Substitutions in a minibinder against a TIGR04255 family protein

The target was a TIGR04255 family protein from Thermodesulfobacteriota, and the binder was a 70-residue minibinder. All structures and outcomes here were computed, and none was confirmed by experiment.

Target sequence: MITDQIVIQGLSIVLLGDFNPKIFQPAWFAQENLIRAPEAEAADIKIINPEIVIFELEWLELQVTRDRCLFGTTQEAYYEVVRDLCLGTFKLLRHTPIQKMGINRNYHFRMNSVEEWHAFGHKVAPKELWISVLKTPGLASLTIQGMREDDLKGYIRVKVEPSKRAHPGIYIQVNDHYEVEEASTSIGCEKIINIIESLWNKSKEKAELIINNILNWK

Starting design: SMKEDDLKGFIASLERIIAELAEMLVEAKRTGAPEKDYNRTLNSRNKLIKVVKKLKAQLVEMENAGGGSI

Backbone model:
């Protein structure tokens, strides 16, 4: 259903915690059998120093700083591979303190016409309150945050914008955000590992539900 | 977009690190830390500032591409 309208999509797992960037080099991932040796040898290394590691594989973007780690892909076929890489990594680094995680899914949708494009913008951001103060008002960006439906701390945040990649088109990002307790009682990332293992499919299903509803608003 | 939002997060992370290094430099001066240690921290901070400037220029370029308004 929604896959018929998607022209570009992506996924990222963003972790906020206390990382040692030097660990996250392509050679380390290959040594630990998390990626294949030829992939590590072909890695496009953007930056490696004590504070920052950034490299890309054909299917992966990896970014690590002292307090932030990102695993991302723009290829749907690799979403589960990215999940498994993230899990495998932190199962080896279980003592890494991680306090927050976002599973971000982004979509660019093509609209059937410029008229439907503007009608969508008006539906999500009615212009009546704005016409008295702005000439030709239009939605540039909308972000709505909701409470999680499970017992976990965090939120679900949805951003809607005109697409910069498809015209006429709509960009939607679903940020499935998790927060674990401060490290006052626990050192490491075990809770984050358990969340990824148990809630990945629910996270995917929720994002799809949100997208289907937004695209079918009347 | 995802790339734009990810870049913002990355910049925010680096700015936090730059701020922490600035605090370390103030404390090092106050306590009379060895010049070698002070300079190491200063050089790290300066390198990150250069990286942030470059990334912010990329972000502005992405924001200026424009998707219109609806």
């Amino acid at each position: 259903m929604i896959t018929d309208q998607i022209v570009i999509q992506g996924l990222s797992i963003v972790l906020l915690g206390d990382f040692n960037p030097k660990i996250f080099q392509p050679a380390w991932f290959a040594q630990e059998n998390l990626i294949r040796a030829p992939e590590a040898e072909a890695a496009d290394i953007k930056i490696i120093n004590p504070e920052i590691v950034i490299f890309e594989l054909e299917w992966l973007e990896l970014q690590v700083t002292r307090d932030r780690c990102l695993f991302g892909t723009t290829q749907e076929a690799y979403y589960e591979v990215v999940r498994d890489l993230c899990l495998g990594t932190f199962k080896l680094l279980r003592h890494t303190p991680i306090q927050k995680m976002g599973i971000n899914r982004n979509y660019h949708f093509r609209m059937n016409s410029v008229e439907e494009w503007h009608a969508f913008g008006h539906k999500v951001a009615p212009k009546e309150l704005w016409i008295s103060v702005l000439k030709t008002p239009g939605l540039a960006s909308l972000t709505i945050q909701g409470m999680r439906e499970d017992d976990l701390k965090g939120y679900i945040r949805v951003k809607v914008e005109p697409s910069k990649r498809a015209h006429p088109g709509i960009y939607i990002q679903v940020n499935d955000h998790y927060e674990v307790e401060e490290a006052s009682t626990s050192i490491g990332c075990e809770k984050i590992i358990n969340i990824i293992e148990s809630l990945w499919n629910k996270s995917k299903e929720k994002a799809e539900l949100i997208i289907n509803n937004i695209l079918n608003w009347k | 977009s995802m790339k734009e939002d990810d870049l913002k997060g990355f910049i925010a992370s680096l700015e936090r690190i730059i701020a922490e290094l600035a605090e370390m430099l103030v404390e090092a001066k106050r306590t009379g830390a060895p010049e070698k240690d002070y300079n190491r921290t200063l050089n790290s901070r300066n390198k990150l500032i250069k990286v942030v400037k470059k990334l912010k220029a990329q972000l502005v370029e992405m924001e200026n591409a424009g998707g219109g308004s609806i």

The binder's first helix lay against the target's strands. Its Phe10 and Leu14 met the hydrophobic patch around target Ile52, while its Ser13, Arg16, Ile17 and Glu20 engaged the target's Thr65 to Arg68 stretch. Near the N-terminus, binder Glu4 and Asp5 formed salt bridges with target Lys164 and Lys159, respectively. The second helix contributed Leu48 and Met62, and the tail set Ile70 against target Trp117, His118, Gly121, Leu139 and Pro162. Each step was compared with the baseline, meaning the best design up to that point.

1. K47F put an aromatic ring in place of a second-helix lysine that had no steady contact with the target. The variant was predicted to bind far more weakly and could not be placed reliably. Contacts did not explain this, though the lysine may have mattered to the binder's own fold.

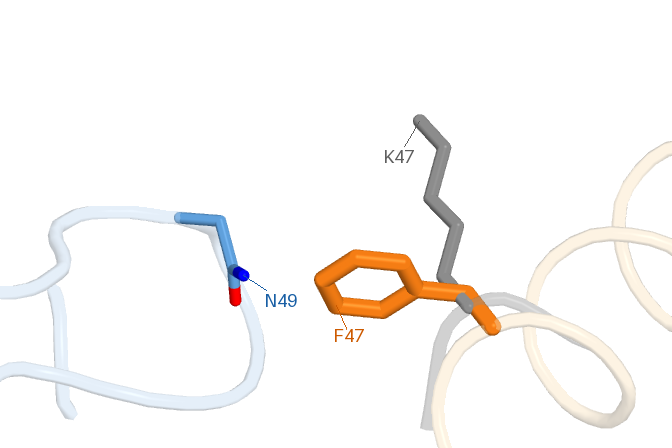
K47F overlaid on the baseline pose near target Asn49, with the old side chain gray, the new one orange and the target blue. Throughout, dashed lines are the polar contacts of just the one model drawn; the text goes by what most predictions agree on, which may be fewer bonds.

2. D6Q removed the charge from binder Asp6, which packed against target Leu70 and made a backbone hydrogen bond to target Arg68. The predicted effect was strongly negative. No dependable binding arrangement emerged, suggesting that a negative charge near Arg68 helped position the helix.

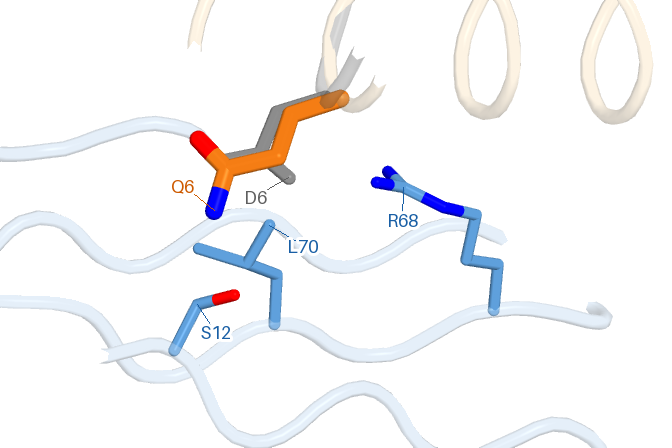
D6Q overlaid on the baseline pose, with target Ser12, Arg68 and Leu70.

3. F10L shrank binder Phe10, which rested on target Ile52, Ile54 and Thr65. This design was predicted to bind far more tightly and became the baseline. Leucine only grazed that surface, while binder Leu14 gained contact with target Thr65 and binder Leu48 left target Ile52. The ring may have been too bulky for the helix to settle well.

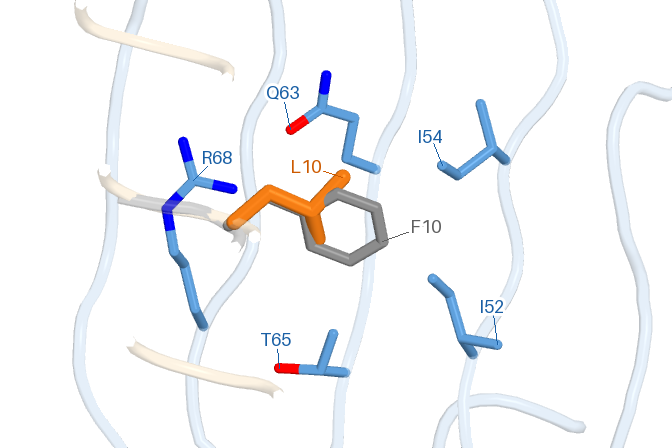
F10L with target Ile52, Ile54, Gln63, Thr65 and Arg68.

4. L48Y enlarged binder Leu48, which leaned on target Glu51. The result was expected to be a much weaker binder. Tyrosine hydrogen-bonded to target Asn49 and Glu51 and reached Ile52, but binder Leu14 lost target Thr65 and binder Ile17 lost target Arg66. Accommodating the ring probably disturbed the first helix's fit.

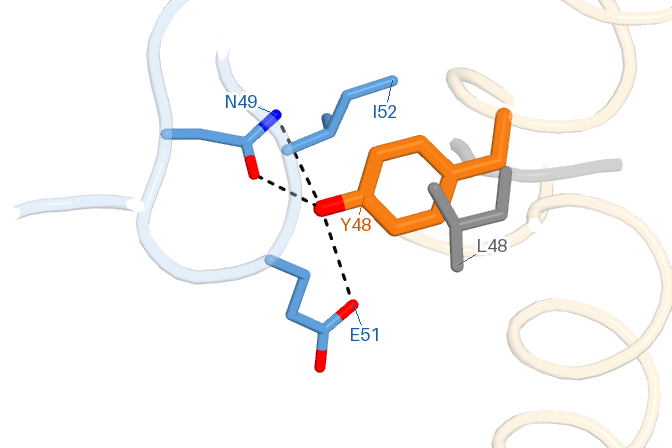
L48Y with target Asn49, Glu51 and Ile52.

5. I17Y replaced binder Ile17, which lay against target Arg66. The substitution was predicted to be tolerated, with no real gain, and was not kept. Tyrosine retained that contact and added target Glu51, so extra packing on these charged residues apparently offered little.

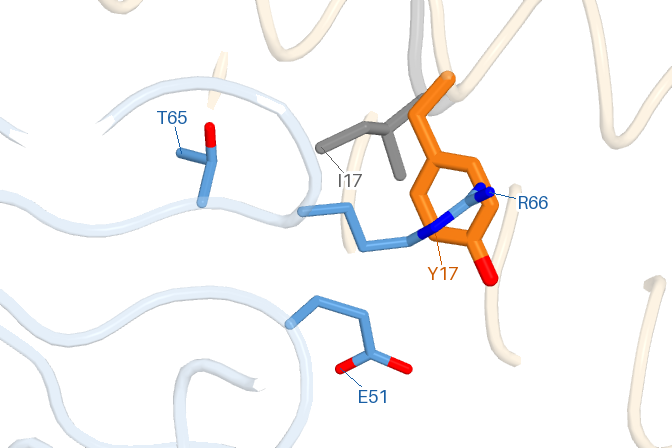
I17Y with target Glu51, Thr65 and Arg66.

6. G9N added a side chain at binder Gly9, which just brushed target Arg68. It was predicted to be very damaging. The binder adopted a different pose in which Asn9 had no stable partner, perhaps because the original close approach left room only for glycine.

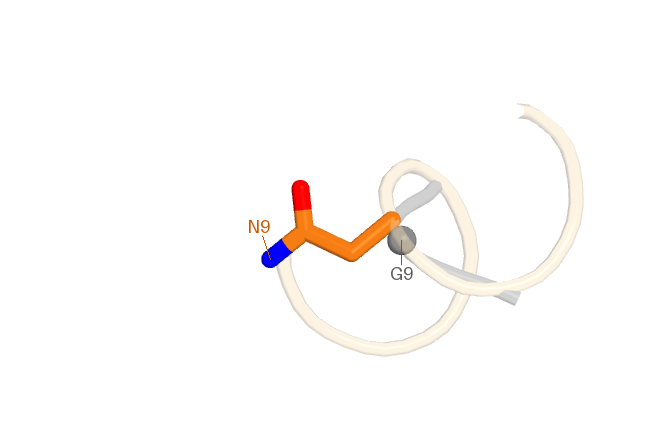
G9N, with the baseline binder overlaid on the new pose.

7. E63K reversed the charge of binder Glu63, which lightly touched target Lys164. The variant was predicted to bind much more weakly. The pose changed and the new lysine made no steady contact, possibly reflecting repulsion from Lys164.

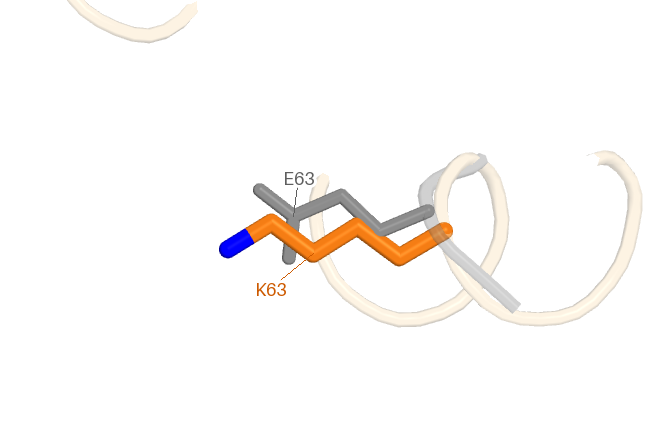
E63K, with the baseline binder overlaid on the new pose.

8. L21K placed a positive charge at binder Leu21, on the fringe of target Glu51 and Arg66. The predicted effect was neutral, and the baseline stood. Lysine formed a salt bridge with Glu51, but the cost of shedding water or approaching Arg66 may have cancelled the benefit.

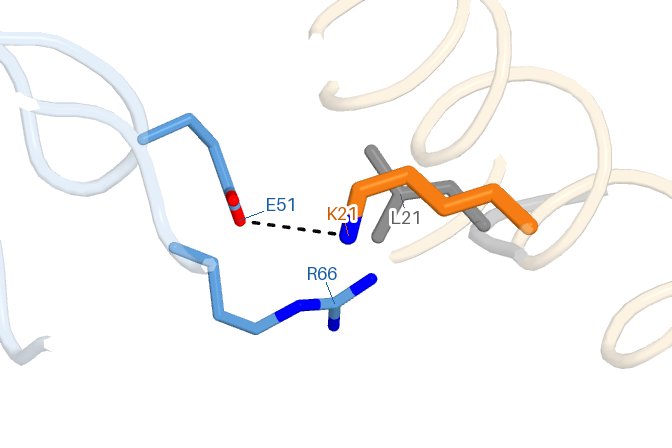
L21K with target Glu51 and Arg66.

9. E63L made binder Glu63, beside target Lys164, hydrophobic. This was predicted to be tolerated but was not carried forward. Leucine kept a glancing contact with Lys164, suggesting that the trouble in step 7 came from adding a positive charge more than from losing the acid.

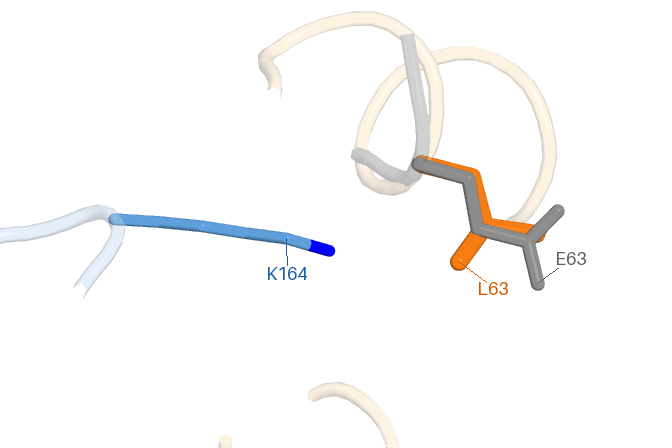
E63L with target Lys164.

10. S13N enlarged binder Ser13, which hydrogen-bonded to target Thr65 and Asp67 and sat against Arg68. A far weaker binder was expected. The complex had no trustworthy pose, probably because the larger amide could not fit where the small hydroxyl had made its bonds.

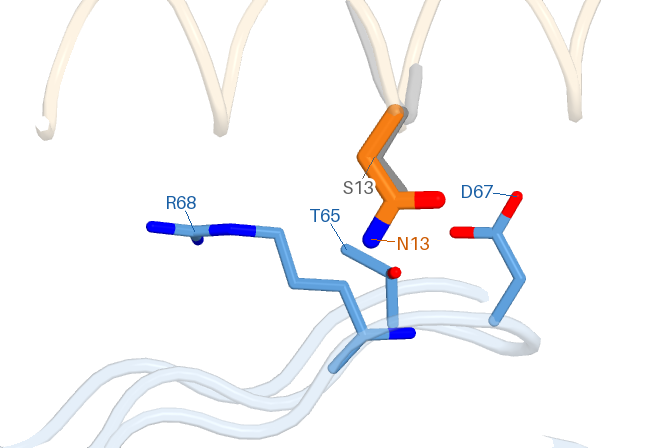
S13N overlaid on the baseline pose, with target Thr65, Asp67 and Arg68.

11. I17R introduced a positive charge where binder Ile17 met target Arg66. It was predicted to be advantageous and joined F10L in the baseline. Arginine still lay along Arg66 and added a salt bridge to target Glu51. That pairing apparently outweighed both the nearby like charge and the loss of binder Glu20's salt bridge to Arg66.

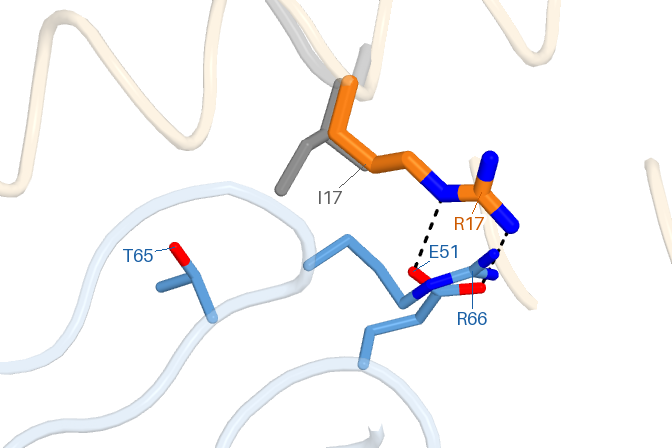
I17R with target Glu51, Thr65 and Arg66.

12. L48E put an acid where binder Leu48 touched target Glu51. The predicted effect was negative. Glutamate hydrogen-bonded to target Asn49 and packed against Glu51 and Ile52, while binder Ser1 lost its packing on target Tyr171. A carboxylate was probably a poor match for acidic and hydrophobic neighbors.

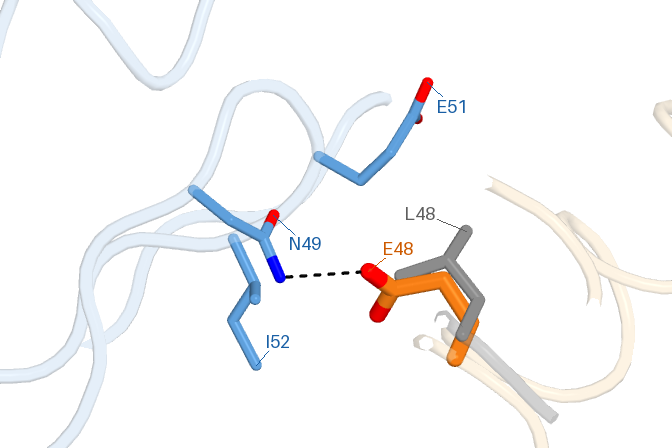
L48E with target Asn49, Glu51 and Ile52.

13. S1Y replaced binder Ser1, which rested on target Tyr171 and made a backbone hydrogen bond to target Glu161. Predicted binding was about the same, so serine stayed. Tyrosine only skimmed target Glu61, and binder Lys3 took over from binder Met2 against target Asn106, suggesting an adaptable terminus.

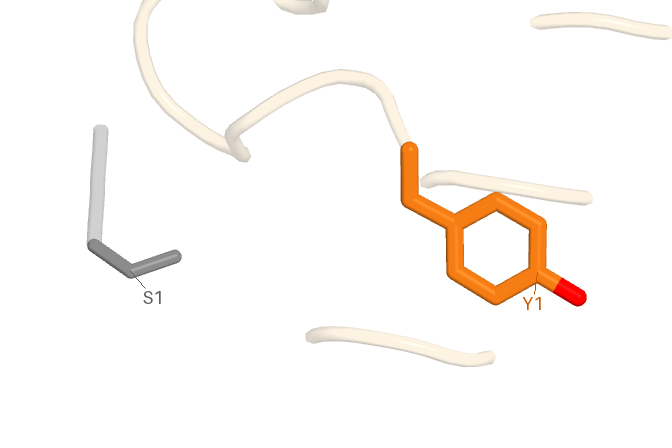
S1Y, with the baseline binder overlaid on the new pose.

14. K3Q neutralized binder Lys3, which had only faint contact with target Glu61. The variant was expected to be neither a stronger nor a weaker binder and was set aside. Glutamine settled against target Asn106, while binder Met2 traded its contacts with target Asn106 and Tyr171 for Glu61. These exchanges seemed to balance.

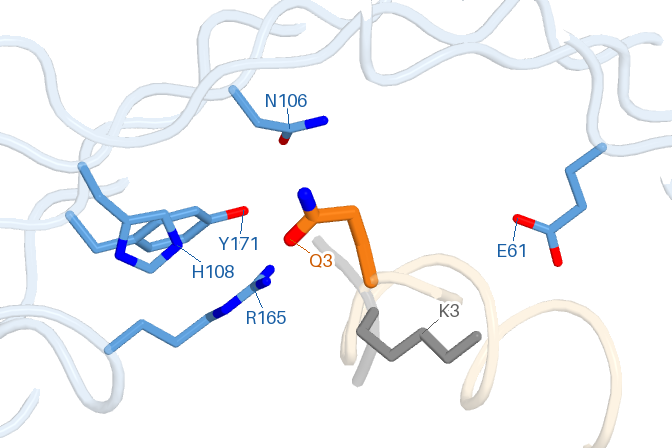
K3Q with target Glu61, Asn106, His108, Arg165 and Tyr171.

15. S69R lengthened binder Ser69, which touched target Gly138. The predicted effect was negligible, leaving the baseline unchanged. Arginine kept that contact and hydrogen-bonded to the backbone of target Thr136, but ordering a long, flexible side chain may have offset the gain.

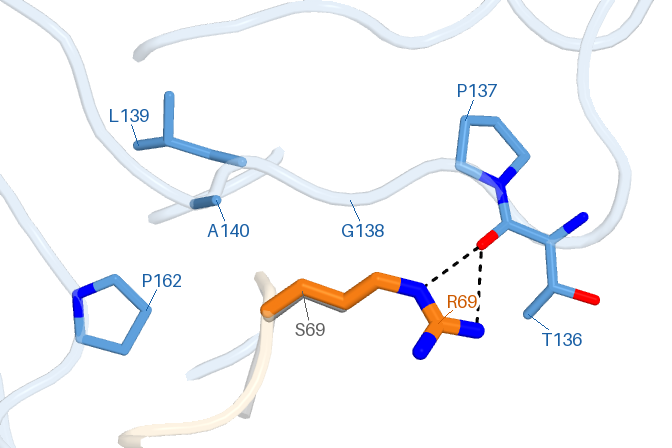
S69R with target Thr136 through Ala140 and Pro162.

16. R17D reversed the charge of binder Arg17, which paired with target Glu51 and lay along Arg66. This was predicted to be severely damaging, and no reliable pose remained. Aspartate could not supply the salt bridge, and it probably repelled Glu51 while offering little packing surface.

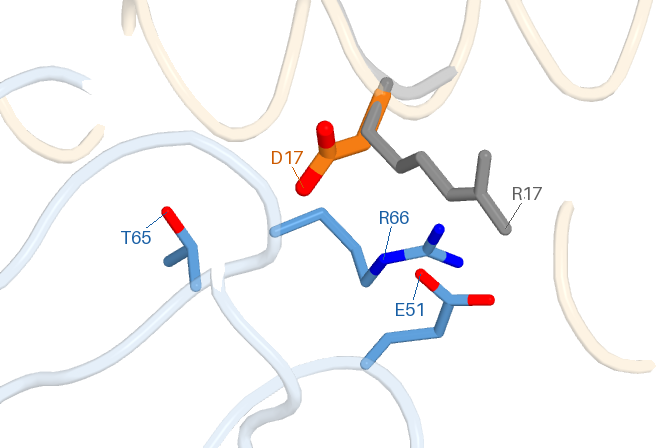
R17D overlaid on the baseline pose, with target Glu51, Thr65 and Arg66.

17. L14Q put a polar side chain where binder Leu14 contacted target Ile52 and Thr65. The design was predicted to bind far more weakly. Glutamine kept Ile52 but lost Thr65, and binder Lys8 came close to the like charge of target Lys159. An amide was likely a poor cover for this largely hydrophobic patch.

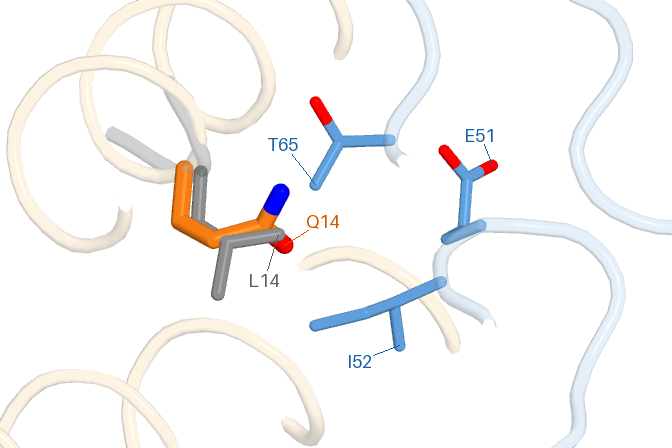
L14Q with target Glu51, Ile52 and Thr65.

18. D6E lengthened binder Asp6, which contacted target Arg68 and Leu70 near the like charge of target Glu61. It was predicted to be tolerated, without displacing the baseline. Glutamate preserved those contacts, and binder Lys3 gained a salt bridge to Glu61. Taken with step 2, this suggested that charge mattered more than length here.

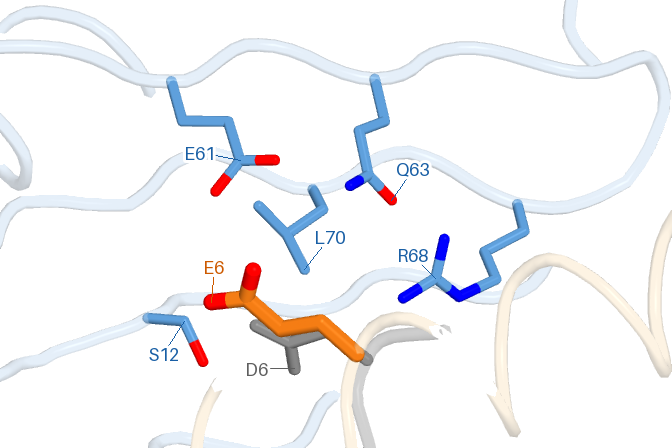
D6E with target Ser12, Glu61, Gln63, Arg68 and Leu70.

The best design overall was F10L+I17R, which had a confidently modelled interface and was predicted to bind far more tightly than the start.

Final design: SMKEDDLKGLIASLERRIAELAEMLVEAKRTGAPEKDYNRTLNSRNKLIKVVKKLKAQLVEMENAGGGSI

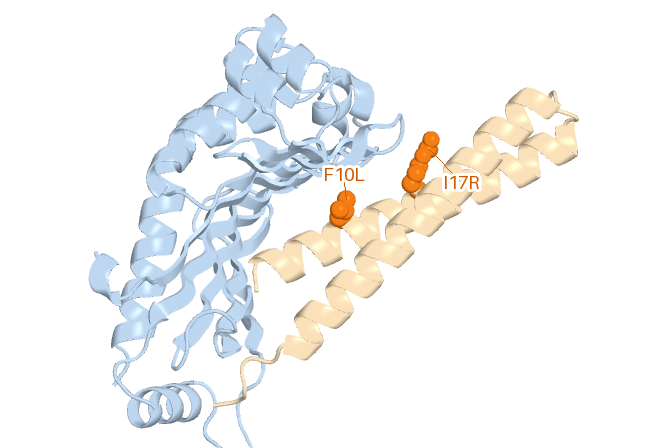
The final complex, with the target pale blue, the binder pale orange and the F10L+I17R side chains as orange spheres.

For this target, the predictions favored a closely seated first helix. That meant small residues at binder positions 9 and 13, glycine and a hydrogen-bonding serine, and leucines at 10 and 14 facing the patch around target Ile52. They also favored an acid at binder position 6 near target Arg68, arginine at 17 to reach target Glu51, and keeping binder Lys47 and Leu48. The salt bridges from binder Glu4, Asp5 and Arg16 and the packing of binder Ile70 persisted in the final model, though no step tested them.

The predictions argued against extra bulk at binder positions 9, 10 and 13, a polar amide at 14, aspartate at 17 and lysine at 63. Added contacts alone were a poor guide: new hydrogen bonds from position 48 came with weaker predicted binding, and new polar contacts from 21 and 69 made no clear difference.